# Shaping a nanobody against a Yarrowia Impact domain

An arginine projects from a helix of our target, the Impact N-terminal domain-containing protein from Yarrowia. Its charged tip can pair with an acid, while its long stem offers a surface for nonpolar side chains.

Target sequence: MLKHTKTGAKTLQRAYSSSTNTWTVSQTITDKKSVFVGRAIHISSESDAKEKLQQLWADKSMKKATHQIYAWKSGNESGFDNGGEAPGGSKLMELLSKRDDGVLVLVTRWYGGVSIGGARFRHIVRCGQEALTQLK

Starting binder, a 119-residue nanobody: EVQLQESGGGLVQAGGSLRLSCAASGRTSSIDVMGWFRQAPGKEREFVAEIIFRVDFAYYADSVKGRFTISRDNAKNTVYLQMNSLKPEDTAVYYCAAARLSSLDFQYWGQGTQVTVSS

A model of the two together, with the target as the first chain:
Amino acid sequence: MLKHTKTGAKTLQRAYSSSTNTWTVSQTITDKKSVFVGRAIHISSESDAKEKLQQLWADKSMKKATHQIYAWKSGNESGFDNGGEAPGGSKLMELLSKRDDGVLVLVTRWYGGVSIGGARFRHIVRCGQEALTQLK
Amino acid sequence: EVQLQESGGGLVQAGGSLRLSCAASGRTSSIDVMGWFRQAPGKEREFVAEIIFRVDFAYYADSVKGRFTISRDNAKNTVYLQMNSLKPEDTAVYYCAAARLSSLDFQYWGQGTQVTVSS
Repeated sequence: MLKHTKTGAKTLQRAYSSSTNTWTVSQTITDKKSVFVGRAIHISSESDAKEKLQQLWADKSMKKATHQIYAWKSGNESGFDNGGEAPGGSKLMELLSKRDDGVLVLVTRWYGGVSIGGARFRHIVRCGQEALTQLK
Repeated sequence: EVQLQESGGGLVQAGGSLRLSCAASGRTSSIDVMGWFRQAPGKEREFVAEIIFRVDFAYYADSVKGRFTISRDNAKNTVYLQMNSLKPEDTAVYYCAAARLSSLDFQYWGQGTQVTVSS
């Protein structure tokens, strides 16, 4: 699901003009050198979600991530990507199930070289939930 | 102040089944995850299974996949471990554990229940 680099001026402009255009960010979780960070943002459509992801992923630190796990919901539409950590994206989608607003949640993992087993799913859900809780 | 109490352990022959229960009491509204660990004599405690309540997701150690099932009673703060096709290598003290999602590690532990699988 990786998008190539693109001009981010449109998304940055929207972020500056509205609080609904600002990503929330969870606390960072480090577990055996793996790093997890959650982010959430309001969206108006699937295309808006994809554009916001593309702009975020243009950053060099995001390109080094091993997994990008996300879910979104807007109106009657929704989608997710497990980002190589199945079923992480579908579990992020479950966090969105009771919301009635347009929202995108992303958890990014940088693999630390040591398997952490099932703990990765706890961290994905935690980071996603923390980012969503901050979202207004 | 969460207290965990395991039950259902015992002696069983290889190929048999047991069902463990873990009841949580106290300030259980802070619990997001419950799971099972085990420790055989002379070995380190090892992960067996866990369930994340918010998304109803179960995860298993490779050694027990397909044989063990973790589940919970949604109306109670109780989780179960159904253990089928038991092997002598499953002999251990089984510990229930619980955590908040905000914690890296499991914070609350039961006293353990002995499971002995005879050949």

Every structure and binding effect described here is computed, not measured. Numbering runs sequentially along each chain and follows no antibody scheme.

That target arginine is Arg122, and all three binding loops of the nanobody (CDR1, CDR2 and CDR3) reach it. Each round mutates the current lead, the best binder so far, and is judged against it.

Round 1. Binder Arg54, in CDR2, rests against target Leu95 and Gln129. Does R54K bring stronger binding than the starting design? Result: yes, stronger binding is predicted, and R54K is carried forward. Lysine keeps the same charge and partners, so the contacts do not explain the gain.

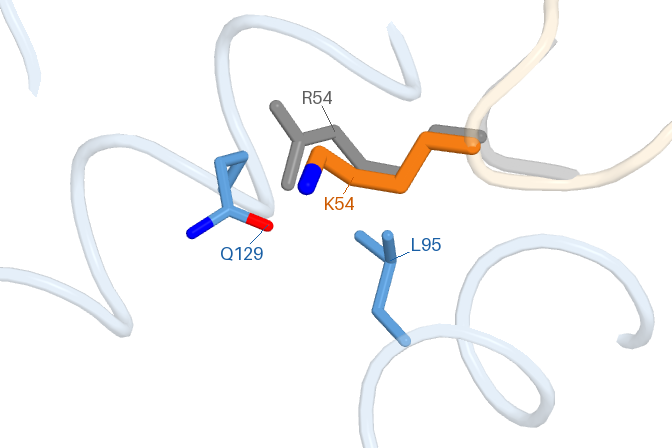
R54K beside target Leu95 and Gln129, with the old side chain gray, the new one orange and the target blue. Only one of the repeated predictions is pictured each time, with dashes for its possible hydrogen bonds; the text follows the consensus of the predictions, so the two can differ.

Round 2. Binder Val55 touches target Lys91, Leu95 and Val125; in CDR3, Leu101 meets target Arg122 and Ser103 grazes target Arg126. Does V55T/L101F/S103A make the binder stick better? Result: no, predicted binding is far worse. No reliable bound structure emerges, and the mutations' effects cannot be separated.

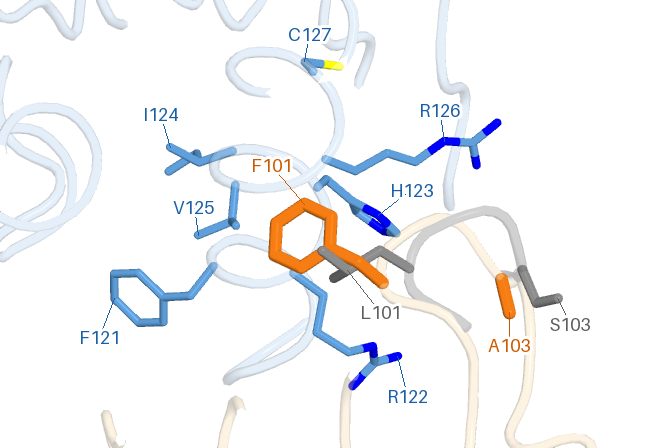
L101F and S103A overlaid on the earlier pose, near target Arg122 and Arg126.

Round 3. Binder Ile52 contacts target Phe121 and Arg122, Tyr59 covers target Gly117, Gly118 and Phe121, and Ser102 shares a backbone hydrogen bond with target Arg126. Would I52V/Y59T/S102D lose grip? Result: yes, its modelled grip loosens greatly. Its placement becomes uncertain, perhaps because the smaller CDR2 side chains leave gaps.

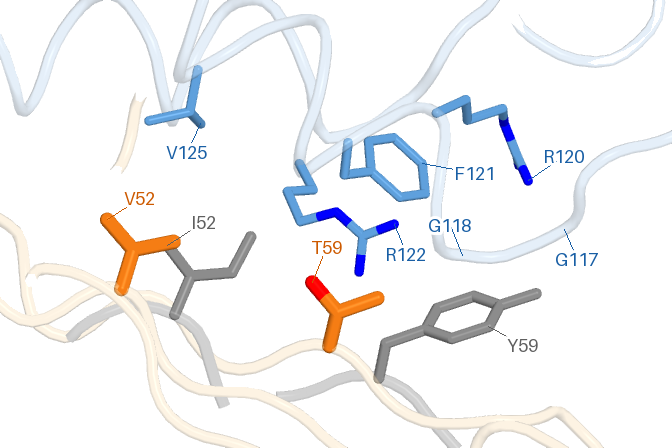
Y59T and I52V near target Gly118, Phe121 and Arg122.

Round 4. Binder Leu101 leans on target Arg122. Does binding get worse or better with L101I? Result: much worse, the prediction says. No dependable pose is found. Isoleucine is as large and greasy as leucine but branches nearer the backbone, suggesting that shape matters here.

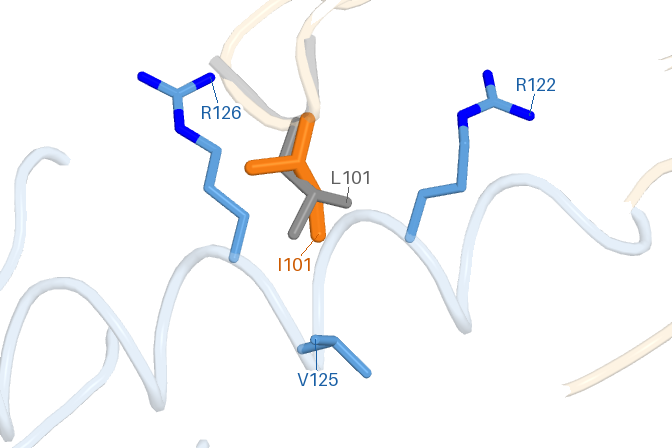
L101I near target Arg122, Val125 and Arg126.

Round 5. Binder Ser103 only skims target Arg126. Does S103E impair binding? Result: yes, computed binding is impaired. Glutamate could in principle pair with that arginine, but contact stays marginal and no salt bridge forms, so the added charge apparently earns nothing.

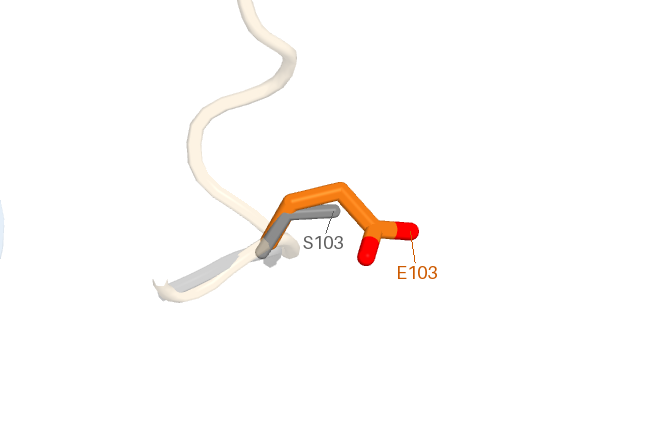
S103E, with no target residue close enough to draw.

Round 6. Binder Val33, in CDR1, sits against target Arg122. Does V33L strengthen binding over the current lead? Result: no, predicted binding weakens. The pose shifts: Leu33 meets target Arg126, which also forms a salt bridge with binder Glu50. Binder Ile52 leaves target Phe121 and Arg122, and Lys54 leaves target Leu95. The extra bulk probably pushes the nanobody out of its seat.

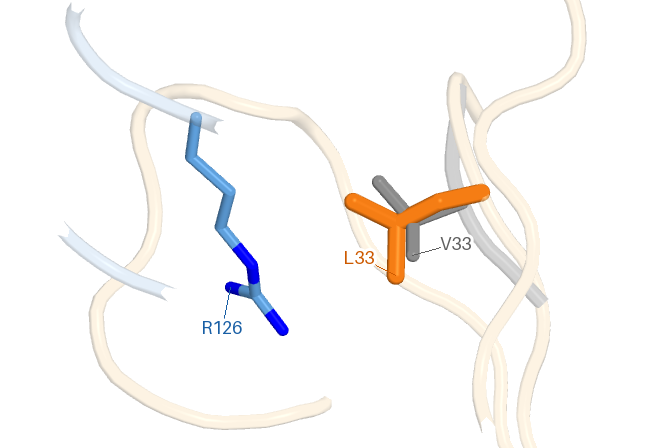
V33L beside target Arg126, with the old binder overlaid on the new pose.

Round 7. Binder Tyr59, in CDR2, lies across target Gly117, Gly118 and Phe121. Does Y59T alone help the binder stick? Result: no, modelled binding is far worse. Threonine reaches only Gly118, and binder Leu101 loses target Arg122, although CDR3 gains backbone hydrogen bonds to target Arg126. Glycines leave the backbone exposed, and a broad ring likely covers it better than a short side chain.

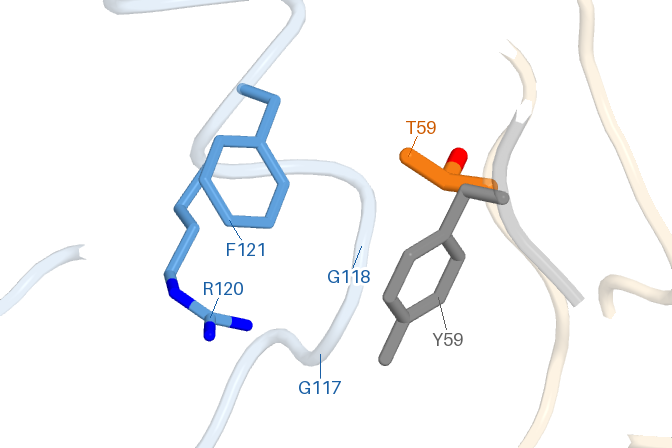
Y59T near target Gly117, Gly118 and Phe121.

Round 8. Binder Phe106, in CDR3, just brushes target Arg122. Would F106Y lose grip? Result: yes, its predicted grip loosens sharply. Tyrosine adds only a hydroxyl and remains at the fringe, so the contacts leave this large loss unexplained.

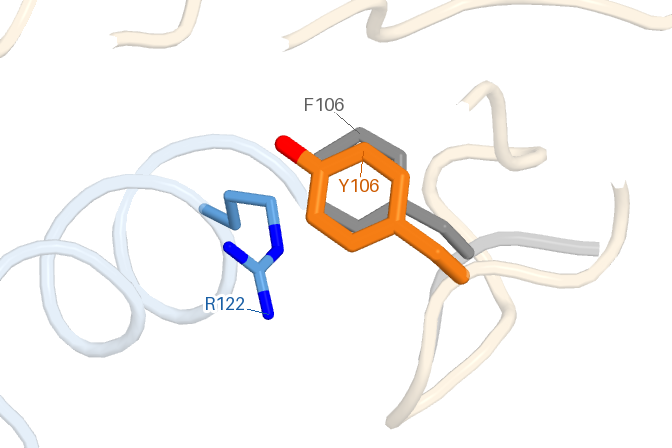
F106Y beside target Arg122.

Round 9. Binder Phe57 nestles against target Pro87, Lys91 and Phe121, Tyr59 covers the target's glycine patch, and Leu101 touches target Arg122. Is binding worse or better with F57Y/Y59L/L101K? Result: far worse, by computation. No trustworthy pose remains. Rounds 4 and 7 make positions 101 and 59 suspects, though neither is isolated here.

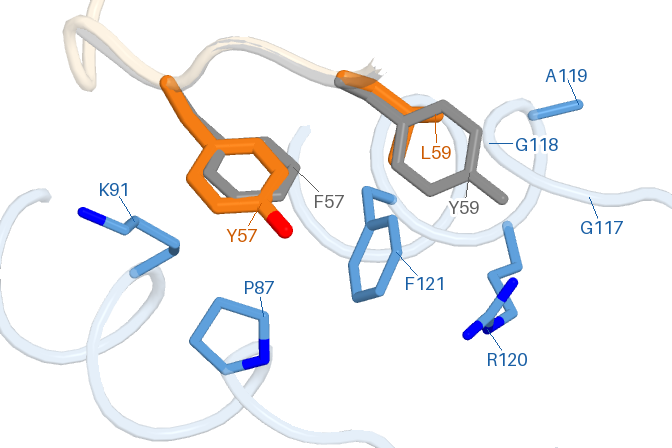
F57Y and Y59L overlaid on the earlier pose, near target Pro87, Lys91 and Phe121.

Round 10. Binder Ile52, in CDR2, presses on target Phe121 and Arg122. Does I52L impair binding? Result: yes, binding is predicted to suffer. Leucine keeps Arg122 but trades Phe121 for target Val125. Binder Asp56 gains backbone hydrogen bonds to target Lys91 and Glu94, while binder Lys54 loses target Leu95. Isoleucine's branching seems to seat the loop better.

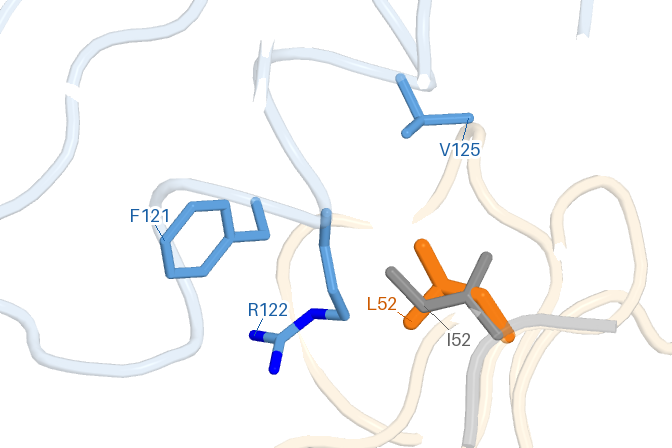
I52L near target Phe121, Arg122 and Val125.

Round 11. Binder Glu50 forms a salt bridge with target Arg122, Phe57 contacts target Pro87, Lys91 and Phe121, and Ser103 grazes target Arg126. Does E50D/F57L/S103A bring stronger binding? Result: no, predicted binding weakens greatly. The binder cannot be placed reliably. The shorter aspartate may struggle to reach Arg122, but it is not tested alone.

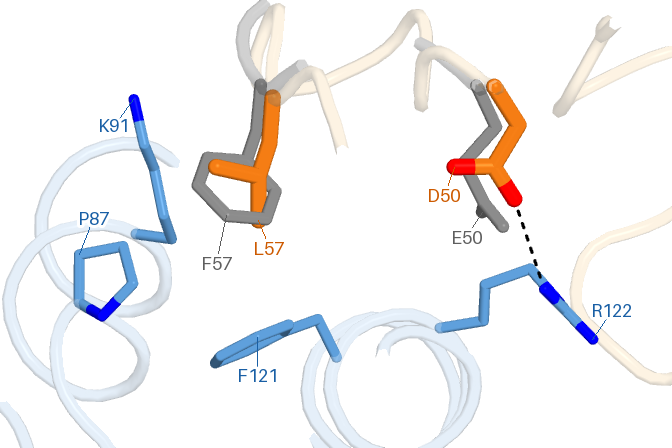
F57L and E50D near target Pro87, Lys91, Phe121 and Arg122.

Round 12. Binder Tyr59 covers the target's glycines and Phe121, Leu101 meets target Arg122, and Ser103 hardly reaches target Arg126. Does Y59S/L101Y/S103D stick better? Result: no, computed binding is much worse. No clear binding mode appears. Losing the ring at 59 and reshaping 101 plausibly both contribute.

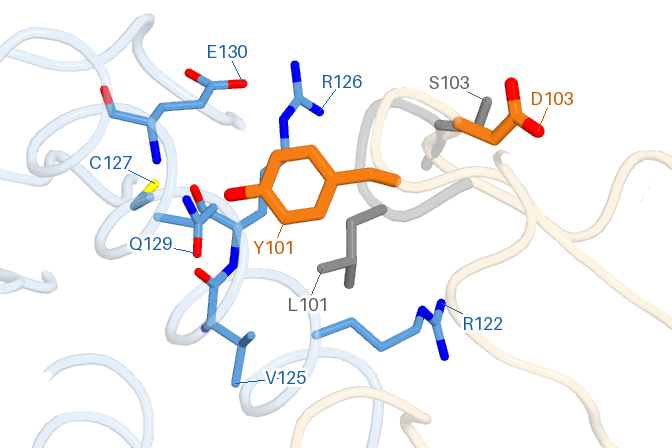
L101Y and S103D overlaid on the earlier pose, near target Arg122, Val125 and Arg126.

Round 13. In CDR2, Glu50 pairs with target Arg122, Val55 touches target Lys91, Leu95 and Val125, and Tyr59 caps the target's glycines. Would E50K/V55T/Y59D lose grip? Result: yes, a far looser grip is expected. The pose is unresolved. Lysine may repel Arg122, while the other mutations put polar groups where nonpolar surface had been.

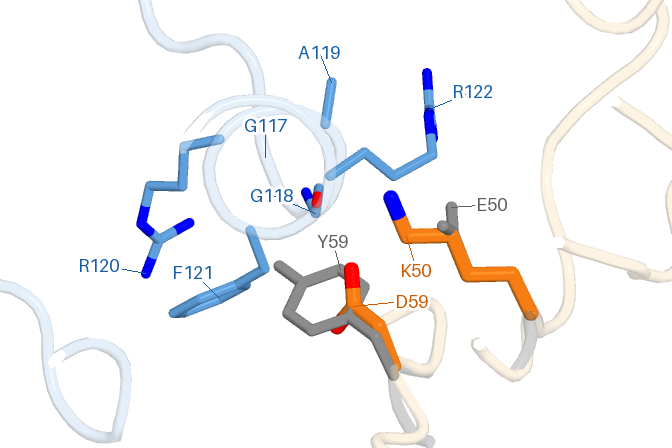
Y59D and E50K overlaid on the earlier pose, near target Gly118, Phe121 and Arg122.

Round 14. Binder Leu101 rests on target Arg122. Does binding get worse or better with L101Y alone? Result: far worse in the prediction. Again no convincing pose emerges. With both a bulky ring and leucine's own isomer faring poorly, this spot appears to need leucine's particular shape.

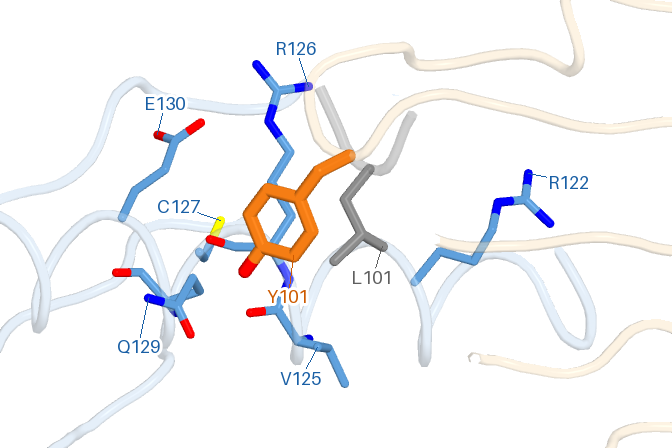
L101Y overlaid on the earlier pose, near target Arg122, Val125 and Arg126.

Round 15. Binder Ala99, in CDR3, makes no consistent contact with the target. Does A99M impair binding? Result: no, predicted binding improves, and A99M joins the current lead. Methionine reaches target Arg122, though binder Leu104 loses its backbone hydrogen bond to that residue. The long, flexible side chain probably fills unused space beside the arginine.

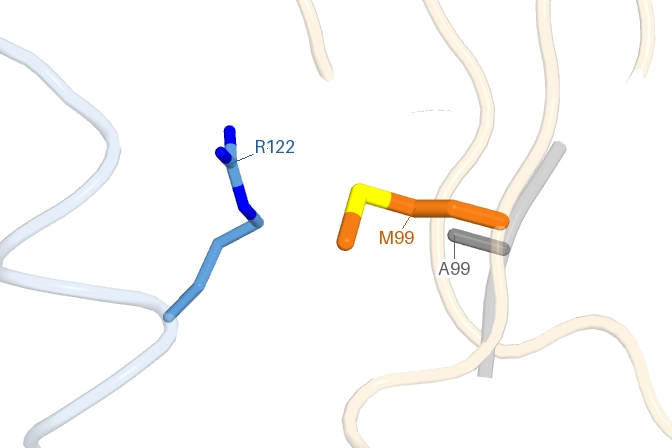
A99M beside target Arg122.

Round 16. Binder Lys54 touches target Leu95 and Gln129, Phe57 meets target Pro87, Lys91 and Phe121, and Leu104 skims target Ile29, Thr30, Arg122 and His123. Does K54I/F57L/L104M bring stronger binding? Result: yes, stronger binding is predicted, and all three mutations are kept. Ile54 retains target Leu95, Leu57 keeps phenylalanine's partners, and Met104 settles against target Ile29, Asp31 and His123. Binder Val55 also gains a backbone hydrogen bond to target Lys91. Closer packing may explain the gain, but no single mutation can take the credit.

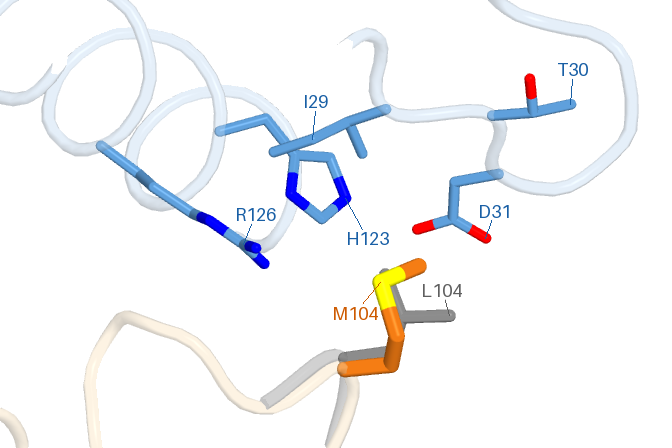
L104M near target Ile29, Asp31 and His123.

Round 17. Binder Ile52 contacts target Phe121, Arg122 and Val125. Binder Val55 sits against target Lys91, Leu95 and Val125, and Ser102 shares a backbone hydrogen bond with target Arg126. Does I52R/V55W/S102W make the binder stick better? Result: no, modelled binding is far worse. No credible pose is left. The tryptophans may crowd the interface, and the new arginine may repel target Arg122.

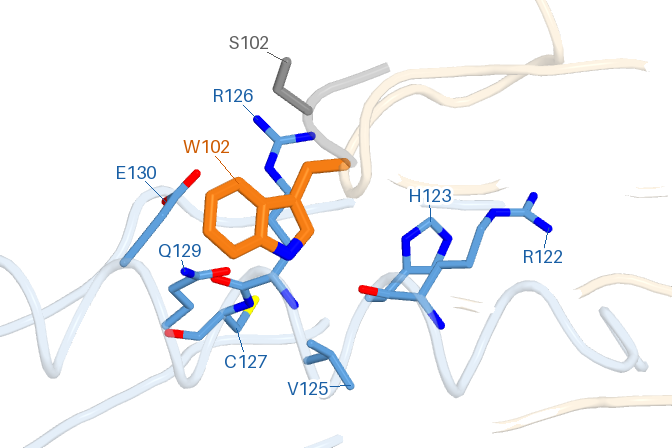
S102W overlaid on the earlier pose, near target Val125, Arg126 and Gln129.

The best design comes from round 16. It carries R54I/F57L/A99M/L104M relative to the start, has a confidently modelled interface and is predicted to bind far better than the original.

Final sequence: EVQLQESGGGLVQAGGSLRLSCAASGRTSSIDVMGWFRQAPGKEREFVAEIIFIVDLAYYADSVKGRFTISRDNAKNTVYLQMNSLKPEDTAVYYCAAMRLSSMDFQYWGQGTQVTVSS

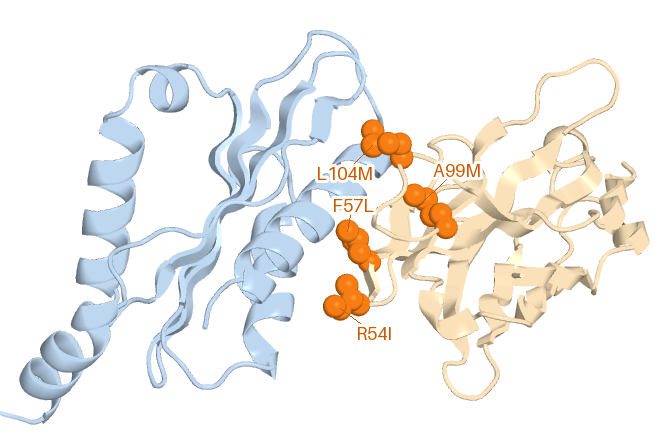
The final complex, with the target pale blue, the binder pale orange and the side chains that differ from the start as orange spheres.

So what does this target want? The predictions favor surrounding its Arg122 with an acid, binder Glu50, and nonpolar side chains: Val33, Ile52, Met99 and Leu101. They favor tyrosine at binder position 59 over target Gly117, Gly118 and Phe121. The best design also sets aliphatic Ile54, Val55 and Leu57 against the target surface around Lys91 and Leu95, extends Met104 toward the target strand bearing Ile29, and keeps the backbone hydrogen bond between binder Ser102 and target Arg126.

On the binder, the predictions disfavor extra bulk at 33, altered branching at 52 or 101, a ring at 101, a short side chain at 59, glutamate at 103 and tyrosine at 106. Replacing Glu50 or Val55 also looks risky, though that evidence comes only from combined mutations. Even conservative swaps can be costly where the fit is already close, whereas the methionine at 99 suggests that reaching into unused space can pay.